# Side-chain changes in a nanobody directed at an RCK C-terminal domain-containing protein

The starting design was a 124-residue nanobody (VHH), modelled against an RCK C-terminal domain-containing protein from Verrucomicrobiota, possibly a single domain of it. All structures and binding outcomes were computed rather than measured.

Target: MNSRLISQRINSDPSPFVIRLSDGTRVRVAHPDFVAVSPGQVLVMGRNESVTKIDTLHIVAIEEPRRRKAKA

Starting design: DVQLVESGGGLVHPGGSLRLSCAASGRTSSIRVMGWFRQAPGKDREFVAAISWRVGFTYYADSVQGRFTISRDNDKNSVYLQMNSLKPEDTAVYYCAAKTAGGLSFLPEFYAYWGRGTQVTVSS

Backbone model:
Amino acid sequence: MNSRLISQRINSDPSPFVIRLSDGTRVRVAHPDFVAVSPGQVLVMGRNESVTKIDTLHIVAIEEPRRRKAKA
Amino acid sequence: DVQLVESGGGLVHPGGSLRLSCAASGRTSSIRVMGWFRQAPGKDREFVAAISWRVGFTYYADSVQGRFTISRDNDKNSVYLQMNSLKPEDTAVYYCAAKTAGGLSFLPEFYAYWGRGTQVTVSS
């Protein structure tokens, strides 16, 4: 996946999302403040300040579970 | 709006150090990320480092990793760039930038506010 799409998602919407990888792994992003986007990697900081480095070539989807808001 | 003012640039010998400062003023409560970009003559503006304002998460370009340290002082609405082991290829105008959305990005188009820049020259 082009890292620009990840940058665009975190810039436009502060809600949680999931990064789905080609091997079926799912990486939850609780808030964009815990994400860094580089040309070939996405870095996600976890609860223990550990950093998961994700090769963007392995990212297949951005998933938006439970983000729906009721409409009037 | 937000105004950003850089300071601390100058001339230094290779292997030397400089500390850049960037003070933010105006509607600073909207800031989520602050960072540094640089532009050498004849080149595109490139990402250097950024820090998440609320959580302190930092990210560095590969070319400066281990030599530069970004830090923040939320009380002074300021960020700093400590530049150690400076090389001639670090010569550039350094720009402070700010984002109003969370998440660190190397892409300059996601930064809403920019300073005027400060010159850093590394030469014998």
């Amino acid at each position: 996946m082009n890292s620009r799409l990840i940058s665009q998602r975190i810039n436009s919407d502060p809600s949680p999302f999931v990064i789905r990888l080609s091997d079926g792994t799912r990486v939850r992003v609780a808030h964009p403040d815990f994400v860094a986007v580089s040309p070939g990697q996405v870095l996600v900081m976890g609860r223990n300040e550990s950093v998961t480095k994700i090769d963007t070539l392995h990212i297949v989807a951005i998933e938006e579970p439970r983000r729906r808001k009721a409409k009037a | 709006d937000v105004q950003l003012v850089e300071s601390g640039g100058g001339l230094v010998h290779p292997g030397g150090s400089l500390r850049l400062s960037c003070a933010a003023s105006g509607r600073t409560s909207s800031i989520r990320v602050m960072g540094w970009f640089r532009q050498a003559p004849g080149k595109d503006r490139e990402f250097v480092a950024a820090i998440s304002w609320r959580v302190g998460f930092t990210y560095y370009a590969d070319s400066v990793q281990g030599r530069f340290t970004i830090s923040r002082d939320n009380d002074k609405n300021s960020v700093y760039l400590q530049m150690n082991s400076l090389k001639p290829e670090d010569t550039a105008v350094y720009y402070c930038a700010a984002k109003t959305a969370g998440g660190l990005s190397f892409l300059p188009e996601f930064y809403a506010y920019w300073g005027r820049g400060t010159q850093v020259t590394v030469s014998s």

Each chain is numbered sequentially from its own first residue. The target residues discussed all lie at or before position 51, and the binder residues at or after position 52.

The binder's CDR3 made backbone hydrogen bonds to the target's P32, V35 and V37 through G103, L104 and F106. It also met a helical face, where K99 hydrogen-bonded to N11, S105 to S7, and E109 formed a salt bridge with R4, while A101, L107 and F110 supplied packing. In CDR2, V55, F57 and Y59 covered neighboring strand and loop residues. Each candidate carried one change and was compared with its parent, the best design up to that point.

## A101I

A101I was predicted to be neutral, and the parent was kept. Like alanine, isoleucine rested against the target's N11, and its extra hydrocarbon found no new partner.

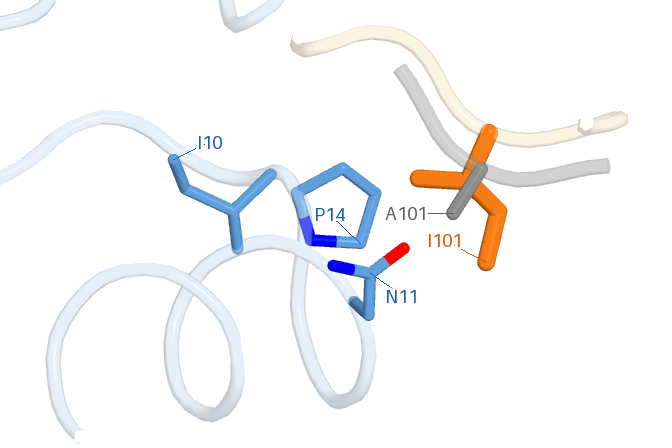
A101I near I10, N11 and P14, with the old side chain in gray, the new one in orange and the target in blue. Each close-up shows one of several predicted models, with close polar atoms joined by dashes; the description keeps to bonds found in a majority of the models.

## Y59W

The calculation strongly disfavored Y59W. Tyrosine had lain against the target's A36, S38 and L43, whereas tryptophan retained only L43. The V55–D33 and A101–N11 contacts also disappeared, suggesting that the bulky indole displaced the binder.

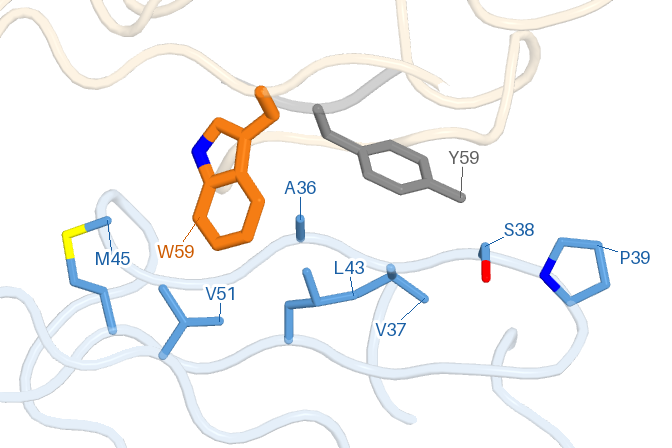
Y59W with target residues A36 to P39, L43, M45 and V51.

## Y59H

Y59H gave a better predicted binder and became the parent. Histidine preserved tyrosine's contacts with A36, S38 and L43. The smaller ring may have fitted more easily, although the contacts alone did not explain the gain.

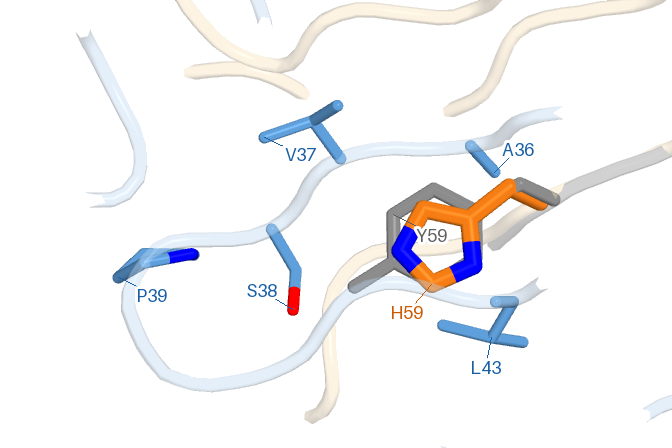
Y59H beside the target's A36 to P39 and L43.

## H59V

H59V was predicted to be deleterious. Valine still touched A36 but lost S38 and L43, probably because it was too short to span the surface that histidine covered.

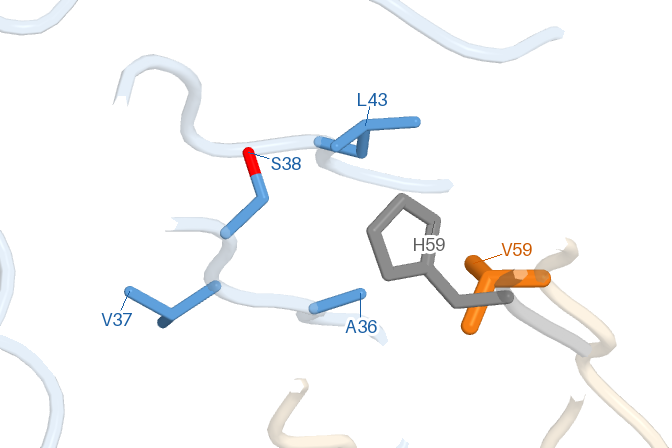
H59V with the target's A36, V37, S38 and L43.

## F106L

The F106L candidate was a much poorer predicted binder. Phenylalanine had covered the target's V37, S38 and P39, but leucine met only S38. The backbone hydrogen bond to V37 was lost, as was the S105–S7 bond, so the flat ring may have helped to seat this stretch of CDR3.

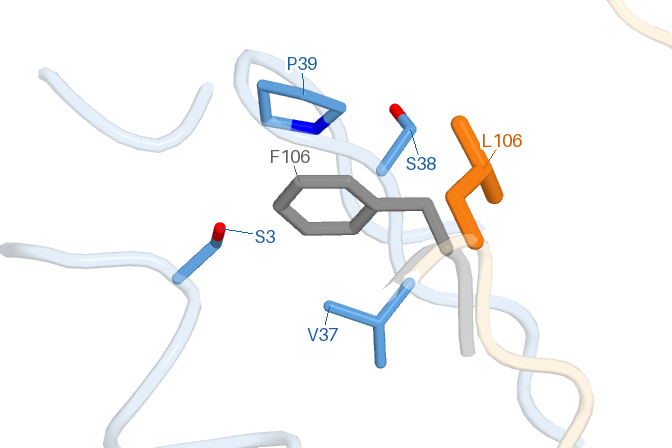
F106L near target residues S3, V37, S38 and P39.

## F110N

F110N was disfavored by the calculation. Phenylalanine had rested on S7, Q8 and N11 of the target helix. Asparagine kept N11 and hydrogen-bonded to S7, which L107 now also touched, but Q8 was uncovered. These gains apparently did not repay the loss of the ring.

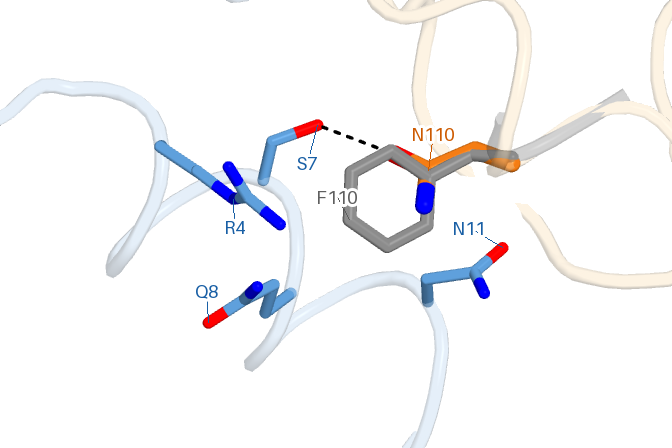
F110N against the target's R4, S7, Q8 and N11.

## K99R

K99R was predicted to be neutral and was not adopted. Arginine, another long, positively charged donor, reproduced lysine's hydrogen bond to the target's N11.

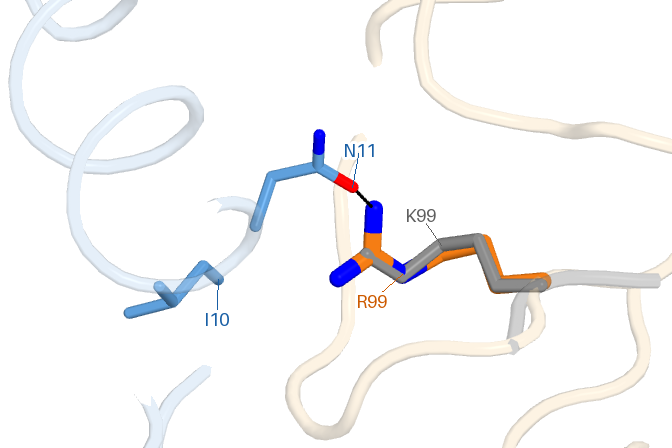
K99R beside target residues I10 and N11.

## E109A

E109A was predicted to be strongly deleterious. Glutamate had paired with the target's R4, whereas alanine made no persistent contact. With no other contact lost, the salt bridge was the likely source of the difference.

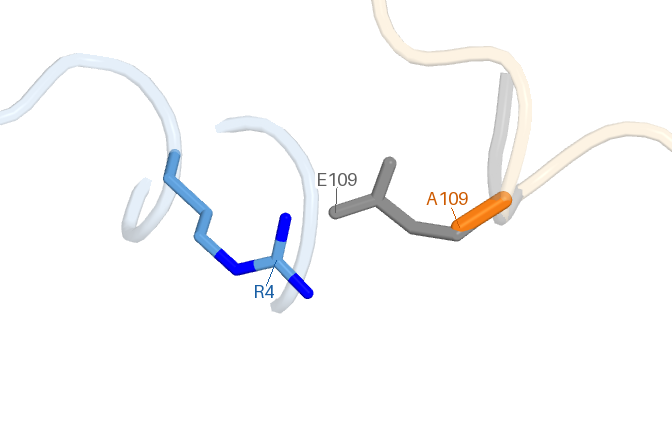
E109A and the target's R4.

## S105T

The calculation favored S105T, which was carried forward alongside H59. Threonine kept serine's hydrogen bond to the target's S7. Its branched side chain may have steadied the loop, but no new contact accounted for the improvement.

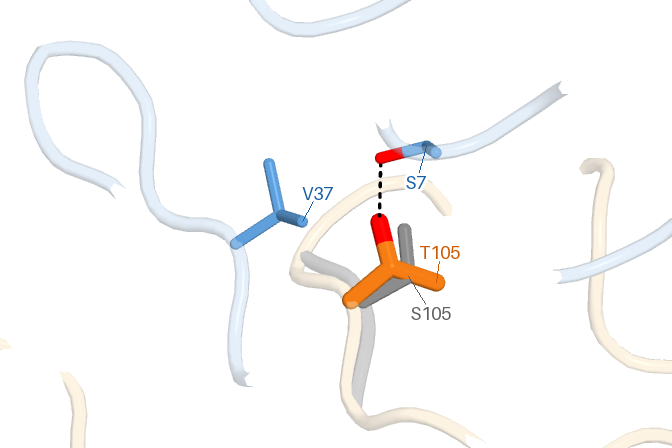
S105T with the target's S7 and V37.

## K99R with T105 present

On the new parent, K99R was again predicted to be neutral. Either side chain hydrogen-bonded to N11, and lysine was retained.

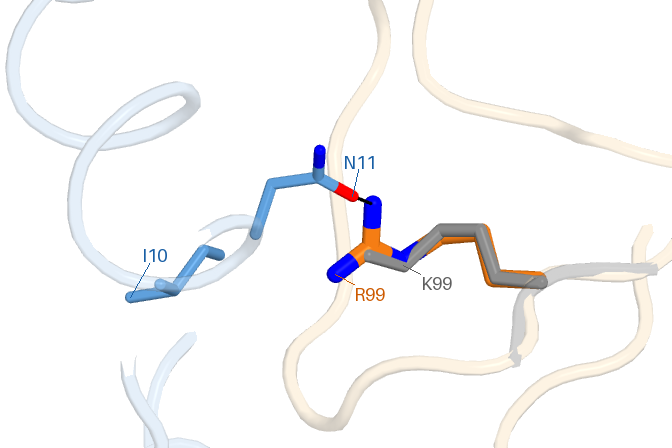
K99R in the T105 background, near the target's I10 and N11.

## F57L

F57L left predicted binding about the same and was not kept. Leucine gave up phenylalanine's contact with A36 but maintained those with F34, V35 and M45. This largely hydrophobic target patch evidently did not require an aromatic partner.

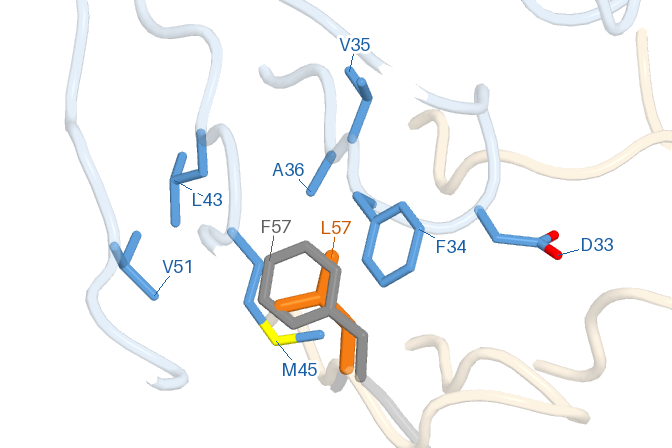
F57L with target residues D33 to A36, L43, M45 and V51.

## L104I

L104I was predicted to be beneficial and joined H59 and T105 in the parent. Both isomers touched A36 and made backbone hydrogen bonds to V35 and V37. Elsewhere, the binder's S52 gained a hydrogen bond to the backbone of D33. That bond may have contributed, as may the preference of β-branched residues for an extended backbone.

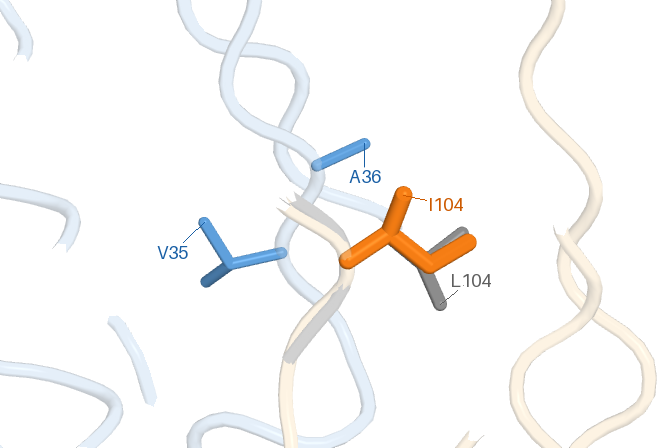
L104I beside the target's V35 and A36.

## F106H

The calculation was indifferent to F106H, and phenylalanine remained. Histidine preserved the backbone pairing with V37 and the packing on V37, S38 and P39, adding a side-chain hydrogen bond to the V37 backbone. Taken with F106L, this suggested that a flat ring mattered more than hydrophobicity.

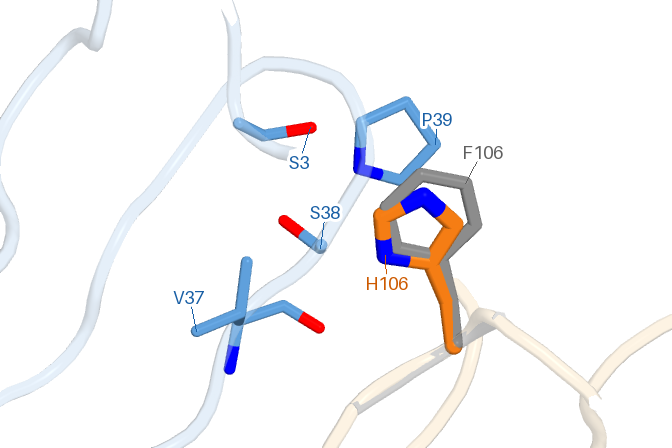
F106H near the target's S3, V37, S38 and P39.

## G103N

G103N was strongly disfavored by the calculation. Asparagine pressed against the target's I10, P32 and V35, but glycine's backbone hydrogen bond to P32 was lost, together with the A101–N11 contact. The loop probably lacked room for this side chain, or needed a conformation that glycine adopts more readily.

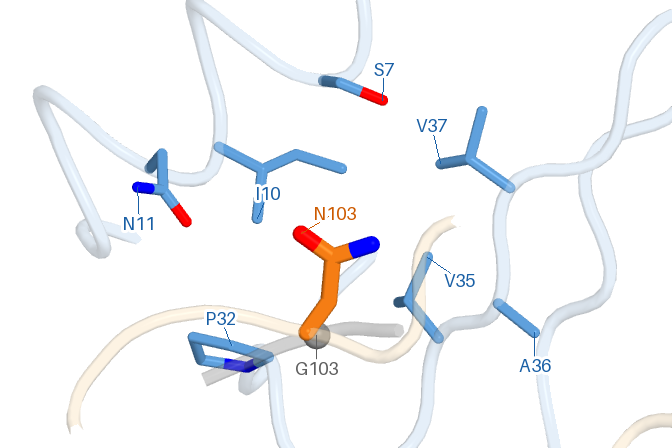
G103N among target residues S7, I10, N11, P32, V35, A36 and V37.

## T105I

T105I produced a much poorer predicted binder. No reliable pose was obtained, so its contacts could not be assessed. Isoleucine is larger than threonine and lacks the hydroxyl that bonded to S7; either difference could have been responsible.

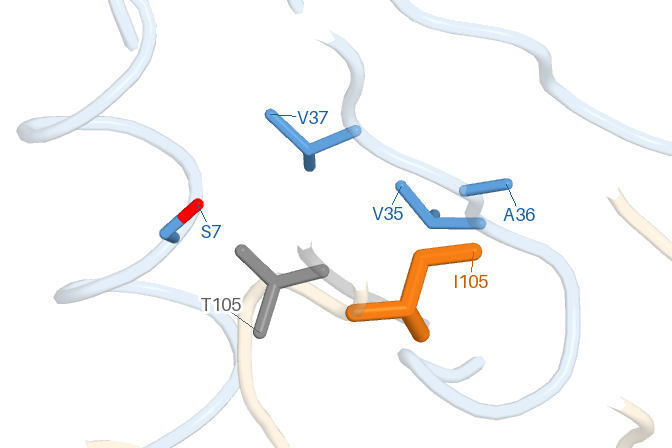
T105I overlaid on the parent's pose, with the target's S7, V35, A36 and V37.

## F110Q

F110Q was predicted to be deleterious. Like asparagine, glutamine hydrogen-bonded to S7 and touched N11 but lost Q8. T105 exchanged its S7 hydrogen bond for packing on S7 and I10, and the F106–V37 backbone bond disappeared. Again, an amide appeared to be an inadequate substitute for the ring.

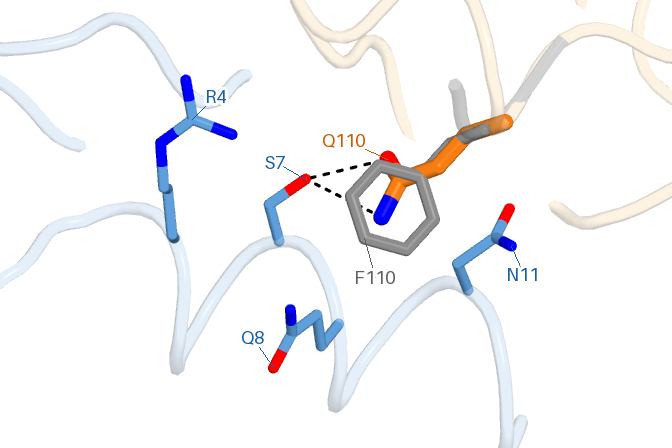
F110Q against target residues R4, S7, Q8 and N11.

## K99Y

The K99Y candidate was a poorer predicted binder. Tyrosine only grazed S7 and N11 and lost lysine's hydrogen bond to N11, perhaps because its rigid ring could not position a donor as lysine and arginine had.

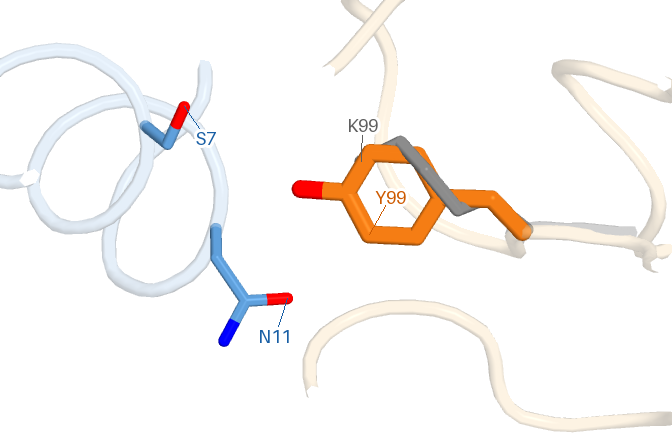
K99Y near the target's S7 and N11.

## The resulting design

The best design combined Y59H, S105T and L104I. It was a far better predicted binder than the starting design, with a confidently modelled interface.

Final design: DVQLVESGGGLVHPGGSLRLSCAASGRTSSIRVMGWFRQAPGKDREFVAAISWRVGFTHYADSVQGRFTISRDNDKNSVYLQMNSLKPEDTAVYYCAAKTAGGITFLPEFYAYWGRGTQVTVSS

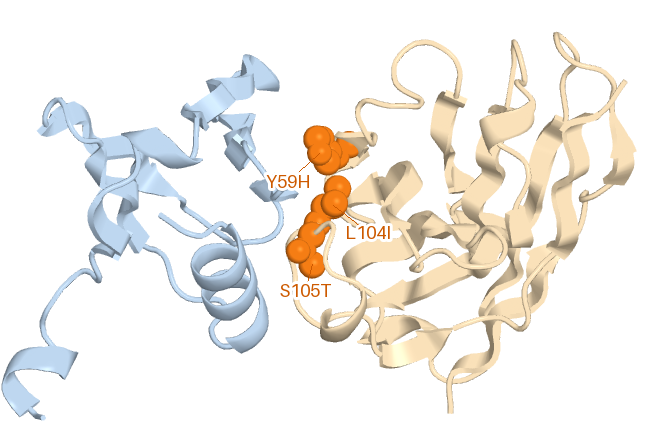
The final complex, with the target in pale blue, the binder in pale orange and the changed side chains as orange spheres.

## What the predictions favored against this target

The modelled interface rested on CDR3 pairing its backbone with the target's P32, V35 and V37. Here the predictions favored glycine over asparagine at binder position 103, isoleucine over leucine at 104, and a flat ring, phenylalanine or histidine, at 106.

Along the target helix, they favored glutamate at 109 opposite R4, a small hydroxyl side chain at 105 for S7, preferably threonine, and lysine or arginine at 99 for N11. Phenylalanine at 110 was preferred for covering S7, Q8 and N11, while 101 accepted alanine or isoleucine. In CDR2, histidine best suited position 59, over A36 and L43, and either phenylalanine or leucine served at 57.

The predictions argued against tryptophan or valine at 59, tyrosine at 99, isoleucine at 105, leucine at 106, amides at 110 and removal of the acid at 109. Overall, they favored modest adjustments of shape that preserved the backbone pairing and the existing polar contacts.